Engineer: The target is a 5'-deoxynucleotidase from Sulfolobaceae: MSLERVIIGCKNLVRTGWMQRGVPPSIGETVSQHSWEAAVLAYYLASKLKEKGVKINPERASVIALFHDVAESLLGDLPKWASERIEEKEEIELEAIKELGLDVELFIEYKEMKSLEGKIAKLCDRLSTYMQAKRYAKLGYDVSEIIKTYEKEIENLMKDEKLSLIINEINNLIKNING

The starting nanobody, numbered sequentially along its chain, is: EVQLVESGGGLVQPGGSLRLSCAASGRTDDILAMAWYRQAPGKGRELVAGIIYDVNTNYADSVKGRFTISRDNAKNTLYLQMNSLRPEDTAVYYCAAAVRLYGLDDLFDESNMDYWGQGTLVTVSS

Predicted structure:
């Protein structure tokens, strides 16, 4: 397995959740596009936390977000229904990352959310999906269920004492989605 | 399931100060956001100030620098300190609370508030 397979796999995988809502593959967001956006958001929002005096490494947060979905280059992008019915999913993801020759610690940090960098990477993954859903909604696609689900997940993550400090920055990002 | 009771309203001269209080009772652990709204005679209700996650404050432009919102979680009480009051601040002031953030792009939209108090009248006149 090689880095080239990770790159090509992520570049060409259209995210399943959009297609299930009627977004055709020709305009579907790919795993790489989502991962890039999550990484940009993680760097930006972690930098805002750092400006507020929070001890955080924005570069680490960005890298965690950038690589959080790399196992999908082998697994595909499993919809939530399937993911919930595969008990060994995390073990399979770790195995895929090892076969790709990548650092499993980035994935573990994202999944376990023990570090603030991991927590903000998870938040930005959810925020990226939320923001893309708002864009698709403006195009007329019925993604209201996805928007509602991700609002709830973001709300729950924002209960963290430190992450709550950037709610206004998040509000501003979402307001600027005026398409 | 959450009840909000405002107090502290009254008559005050221009330039004066008042502190409004909003006592919350019931299932207050579920509250994520609280805010003060006001409604002047013949006008729609408007946001004055809000607080989210007990730390992030928002103010209407017309009250910035004069009003301060704060929350005391031990007492489950929201405060609005109003300084340098003007006749145009005359209104019924309402306390509101939300248990969810229904739109991350419209945090204090009036329609997103789950609970409302009955209001307290503030009159600023000579």
């Amino acid at each position: 397995m090689s880095l080239e397979r990770v790159i090509i796999g992520c570049k060409n995988l259209v995210r399943t959740g959009w297609m299930q809502r009627g977004v055709p593959p020709s305009i579907g967001e790919t795993v790489s596009q989502h991962s890039w956006e999550a990484a940009v958001l993680a760097y930006y929002l972690a930098s805002k936390l750092k400006e507020k005096g929070v001890k955080i490494n924005p570069e680490r947060a960005s890298v965690i977000a950038l690589f959080h979905d790399v196992a999908e280059s082998l697994l595909g992008d499993l919809p939530k229904w399937a993911s919930e019915r595969i008990e060994e999913k995390e073990e399979i993801e770790l195995e895929a990352i090892k076969e790709l020759g990548l650092d499993v610690e980035l994935f573990i940090e994202y999944k376990e959310m023990k570090s603030l960098e991991g927590k903000i990477a998870k938040l930005c993954d959810r925020l990226s999906t939320y923001m893309q859903a708002k864009r698709y909604a403006k195009l007329g696609y019925d993604v209201s269920e996805i928007i509602k689900t991700y609002e709830k997940e973001i709300e729950n993550l924002m209960k963290d004492e430190k992450l709550s400090l950037i709610i206004n920055e998040i509000n501003n990002l979402i307001k600027n989605i005026n398409g | 399931e959450v009840q909000l009771v405002e107090s502290g309203g009254g008559l005050v001269q221009p330039g004066g100060s008042l502190r409004l209080s909003c006592a919350a009772s019931g299932r207050t652990d579920d509250i994520l956001a609280m805010a003060w709204y006001r409604q002047a005679p013949g006008k729609g209700r408007e946001l004055v100030a809000g607080i989210i996650y007990d730390v992030n404050t928002n103010y209407a432009d017309s009250v910035k620098g004069r009003f301060t919102i704060s929350r005391d979680n031990a007492k489950n009480t929201l405060y609005l300190q109003m300084n340098s009051l003007r006749p145009e601040d005359t209104a019924v002031y309402y306390c509101a609370a939300a248990v969810r953030l229904y739109g991350l792009d419209d945090l204090f939209d009036e329609s997103n508030m789950d609970y409302w108090g009955q209001g307290t009248l503030v009159t600023v006149s000579s």

Analyst: All structures and outcomes here are predicted, not measured.

Engineer: Binder V55, in CDR2, only grazes target S164 and L165. Is V55L likely to reinforce the interaction?

Analyst: No, it is predicted to undermine it badly, and the mutant has no reliable bound pose. The longer side chain may not fit here in this design. The start remains the current lead.

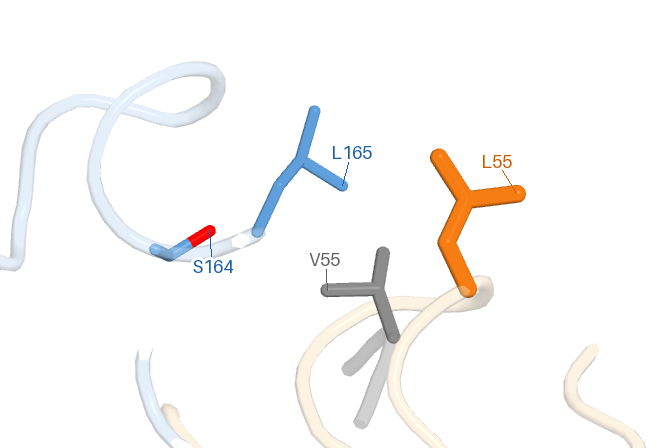
V55L near target S164 and L165, with the old side chain gray, the new one orange and target residues blue. Each close-up shows one of several predicted models, with close polar atoms joined by dashes; the text goes by what most predictions agree on, which may be fewer bonds.

Engineer: Binder N56 hydrogen-bonds to the target's S164 backbone and rests on I167, while R100 and D105 form salt bridges with target E155 and K134. What happens to binding with N56T, R100E and D105I?

Analyst: Predicted binding gets much weaker, with no dependable pose, so we keep the start. Placing an acid beside target E155 and removing K134's partner could both hurt, but the three mutations can't be separated.

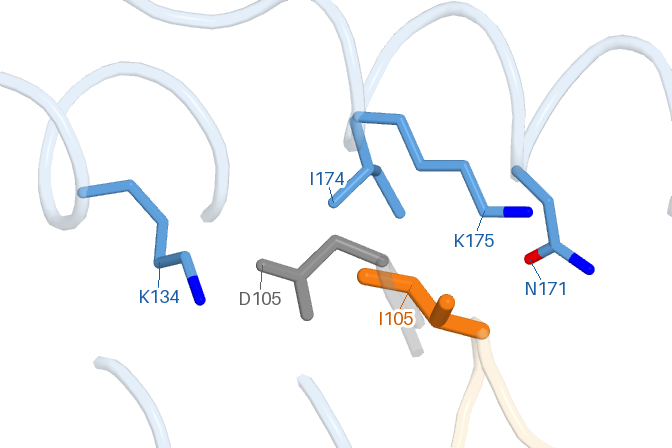
D105I with target K134, N171, I174 and K175.

Engineer: Binder L104, in CDR3, lies against target Y130, I154 and I174, and its backbone bonds to N171. Can I order L104F without worrying about losing binding?

Analyst: Yes, binding is expected to improve. The ring keeps the target Y130, I154 and N171 contacts and trades I174 for E151, E155, I167 and I170. It probably covers more of this partly hydrophobic helical surface. This mutant becomes the current lead.

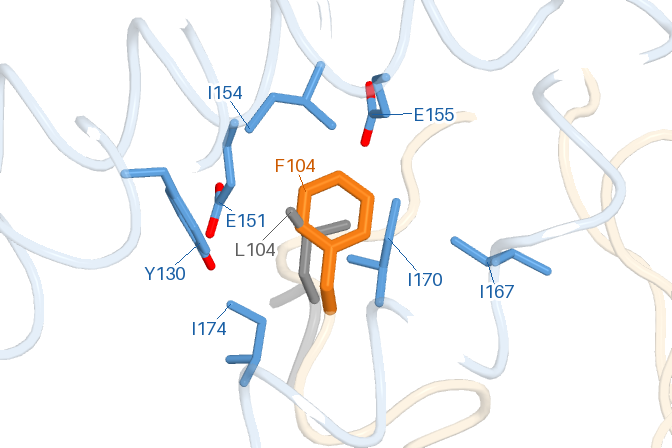
L104F among target Y130, E151, I154, E155, I167, I170 and I174.

Engineer: Nearby, binder Y102 just brushes target E151 and E155. Is Y102L likely to strengthen the interaction?

Analyst: Yes, the prediction is stronger binding, and we carry it forward. The pose shifts, and L102 settles against target Y130, E151, I154 and I174, suggesting that leucine fits a patch tyrosine was hardly using. Binder V55 now reaches target E161, L101 meets target M158, and N56 adds a hydrogen bond to target S164. Some packing is lost, including binder R100 against target E155.

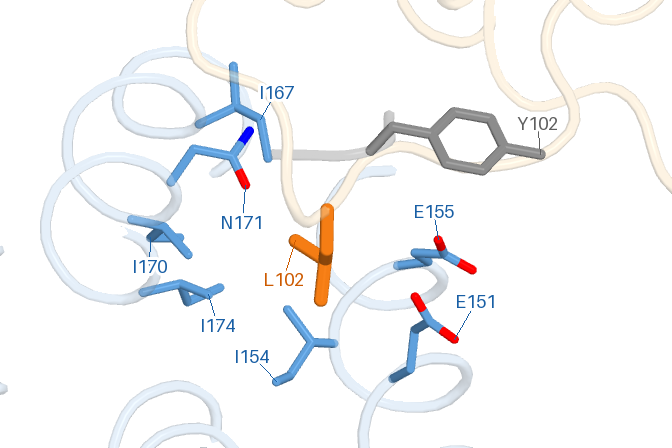
Y102L near target E151, I154 and I174, with the old binder laid onto the new pose.

Engineer: In that pose, binder F104 only skims target N171. What happens if we go back with F104L?

Analyst: Predicted binding is roughly unchanged. The L104 backbone bonds to target N171 and binder I52 gains contact with target S164, while binder R100 loses a salt bridge to target E151. With L102 on the hydrophobic patch, the ring seems to matter less. The current lead keeps F104.

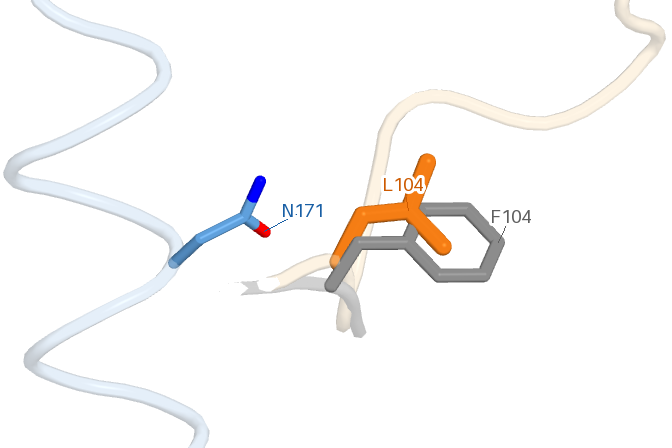
F104L beside target N171.

Engineer: Binder V55 now leans on target E161. Can I order V55L in this background without losing binding?

Analyst: No, binding is predicted to drop, so we leave it out. Leucine contacts target K159 instead. Binder N56 swaps its bond to the target's S164 backbone for one to the E161 backbone, and binder Y53 loses target M158. The extra bulk appears to displace its CDR2 neighbors.

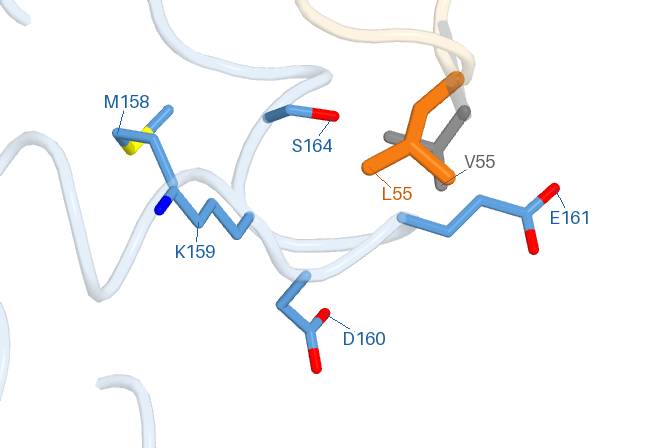
V55L with target M158, K159, D160, E161 and S164.

Engineer: Binder I52, also in CDR2, sits against target I167. Is the interaction likely to be reinforced by I52V?

Analyst: No, the modelled interaction weakens. Valine makes only glancing contact with target M158 and S164, and binder L101 loses its packing against M158. The shorter side chain probably leaves a hydrophobic gap. We keep I52.

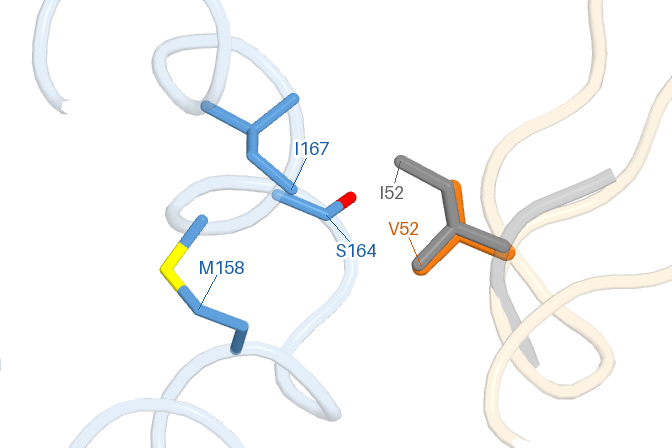
I52V with target M158, S164 and I167.

Engineer: Binder G103, in CDR3, hydrogen-bonds through its backbone to target N171. What does G103N do to binding?

Analyst: It gets far weaker in the prediction. Asparagine keeps that bond and adds one to target N178, but binder Y53 and L101 both lose target M158, and Y53 loses its bond to the target's E155 backbone. Making room for a side chain may pull the binder off more valuable contacts. Glycine stays.

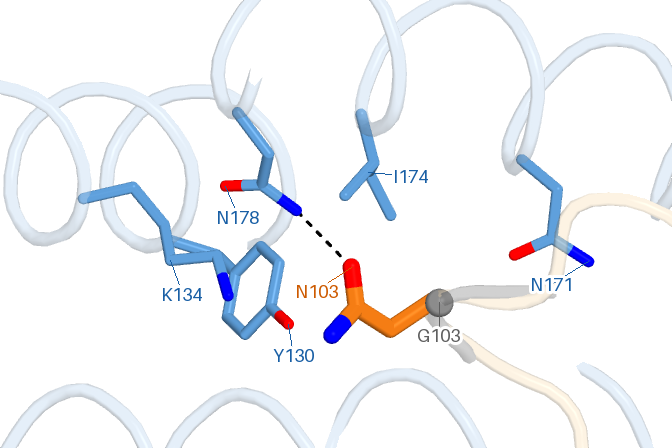
G103N with target Y130, K134, N171, I174 and N178.

Engineer: Binder R100, in the same loop, pairs with target E151. Is R100L safe to order?

Analyst: No, expected binding falls sharply, so we keep arginine. Leucine hardly reaches target E151 or E155, and a positive charge plausibly suits these acids better. Still, the F104L mutant loses the same salt bridge with little effect, so that bond alone doesn't explain the drop.

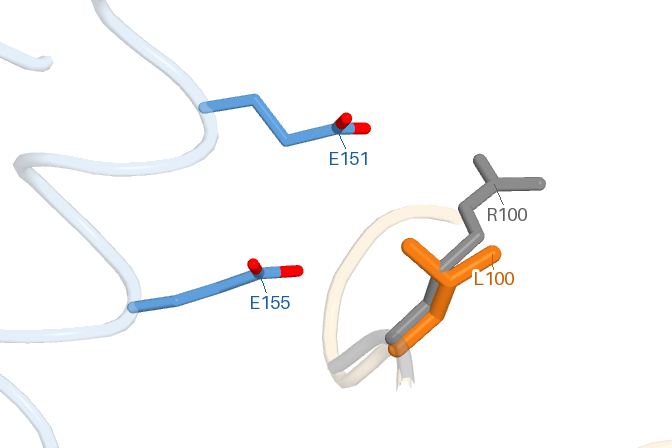
R100L beside target E151 and E155.

Engineer: Binder L32 touches target E155. Binder Y53 bonds to the E155 backbone and lies on target M158 and K159, while binder L101 covers E155 and M158 and makes backbone bonds to target E155 and N171. Are L32N, Y53D and L101Y together likely to reinforce the interaction?

Analyst: No, they are predicted to undermine it severely, and no trustworthy pose emerges. Lost hydrophobic contact, an added acid near target E155 or crowding by the new tyrosine could each contribute. The current lead stands.

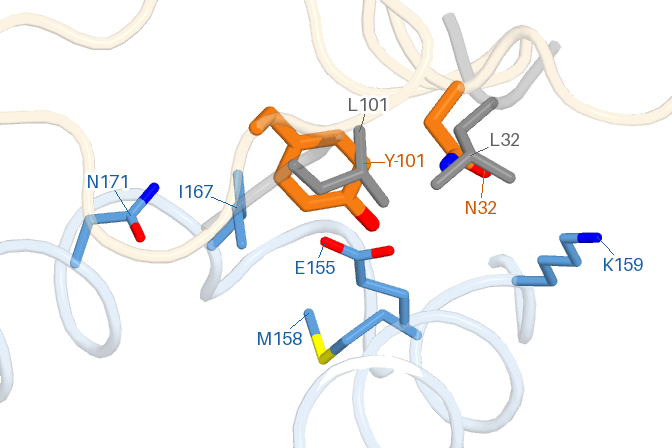
L101Y and L32N with target E155, M158, K159, I167 and N171.

Engineer: Binder V55 contacts target E161, binder A98 has no steady partner, and binder R100 bridges to target E151. What happens if we go with V55E, A98K and R100S?

Analyst: Computed binding gets much weaker, and the pose is too uncertain to read. Repulsion from target E161 and loss of the arginine are plausible causes, though the lysine in CDR3 may also matter. None is carried forward.

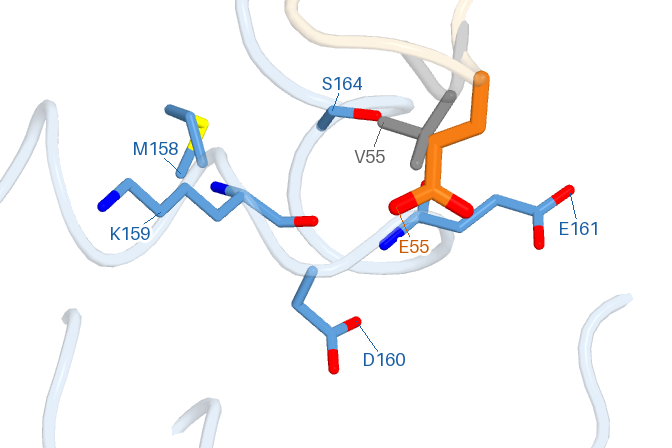
V55E near target K159, D160 and E161, with the mutant laid onto the earlier design's pose.

Engineer: Binder L32, in CDR1, rests against target E155. Can I order L32N alone without losing binding?

Analyst: No, the prediction is a drop, so L32 stays. Asparagine still lies against E155 and even adds a hydrogen bond to it, so the contacts don't explain the result. Perhaps that bond fails to repay the cost of taking an amide out of water.

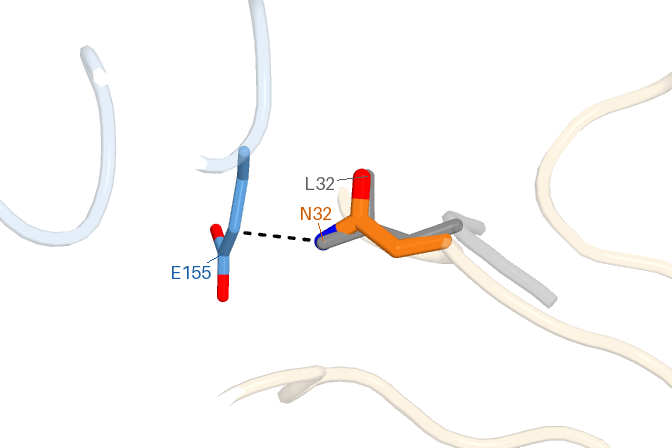
L32N beside target E155.

Engineer: Back in the binder's CDR2, Y53 contacts target E155, M158 and K159, D54 has no steady partner, and V55 touches target E161. Are Y53T, D54E and V55L likely to reinforce the interaction?

Analyst: Yes, predicted binding improves, and this mutant becomes the current lead. T53 lies against target E161 and S164 and hydrogen-bonds to S164. E54 grazes E161, and L55 spans target E161 and K162. Elsewhere, binder L32 gains target K159, L101 gains target I167, and the L102 backbone bonds to target E155, while binder N56 keeps only its bond to the S164 backbone.

Since V55L alone hurts in both earlier backgrounds, the smaller threonine may make room for leucine, but no single mutation can take the credit.

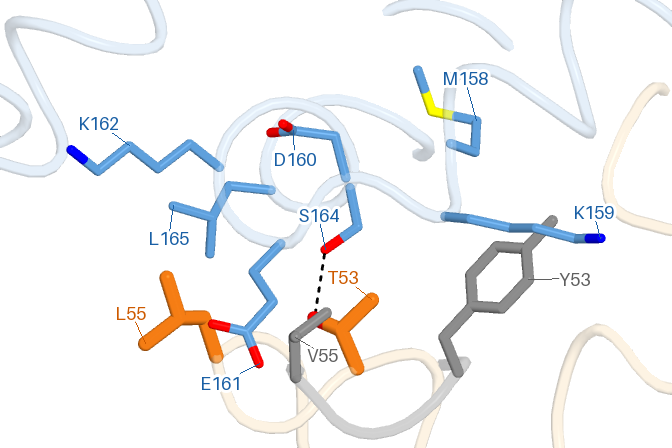
Y53T and V55L near target E161, K162 and S164, with the old binder laid onto the new pose.

Engineer: Binder E54 makes only that light contact with target E161. What happens to binding with E54Y?

Analyst: It is predicted to weaken. Tyrosine also just brushes E161, so the contacts offer no explanation. We keep E54.

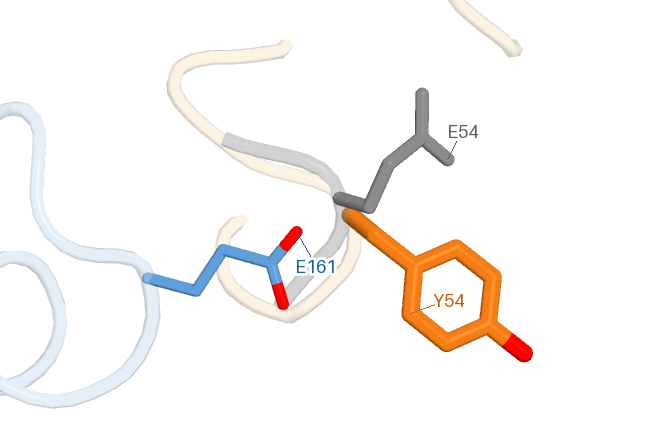
E54Y beside target E161.

Engineer: Binder T53 and N56 hydrogen-bond to target S164, and binder L55 lies on target E161 and K162. Can I order T53R, L55Y and N56I without worrying about binding?

Analyst: No, binding is expected to drop steeply, with no credible pose. Two bulkier residues and the loss of small hydrogen-bonding side chains may spoil the fit around S164, though their separate effects are unknown. The current lead is unchanged.

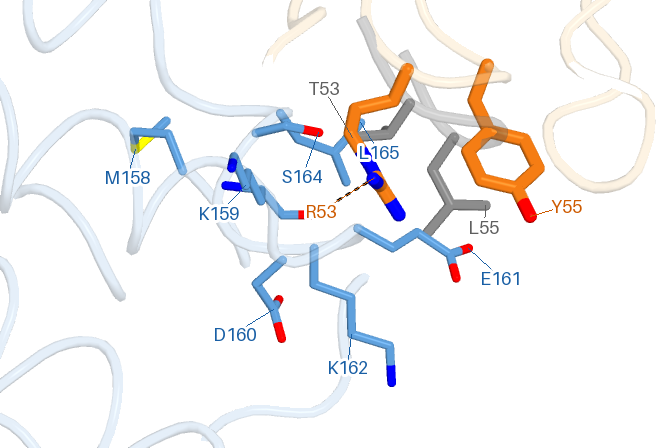
T53R and L55Y with target M158, E161, K162, S164 and L165.

Engineer: Which design ranks highest overall?

Analyst: The one carrying Y53T, D54E, V55L, Y102L and L104F. It is predicted to bind far better than the start, with a confidently modelled interface: EVQLVESGGGLVQPGGSLRLSCAASGRTDDILAMAWYRQAPGKGRELVAGIITELNTNYADSVKGRFTISRDNAKNTLYLQMNSLRPEDTAVYYCAAAVRLLGFDDLFDESNMDYWGQGTLVTVSS

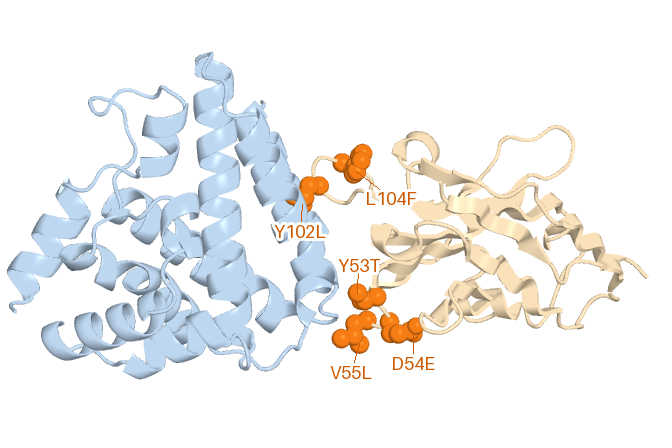
The final complex, with the target pale blue, the binder pale orange and side chains that differ from the start as orange spheres.

Engineer: What does this target want from a binder?

Analyst: The predictions favor a hydrophobic CDR3 held to the target's helices by backbone hydrogen bonds. Binder L102 covers target Y130, I154 and I174, binder L101 covers target M158 and I167, and the backbone from 101 to 104 bonds to target E155 and N171. Glycine is preferred over asparagine at 103, while either phenylalanine or leucine serves at 104 once L102 is present. Arginine is favored at 100 despite having no firm contact in the final pose, and binder D105 pairs with target K175.

In the other loops, the predictions favor hydrophobic L32 and I52, along with T53, E54 and L55 as a set. The small polar side chains of binder T53 and N56 suit target S164. They disfavor shortening I52, placing tyrosine at 54, enlarging V55 to leucine on its own, and accepting an extra hydrogen bond at 32 or 103 in place of a residue that already fits.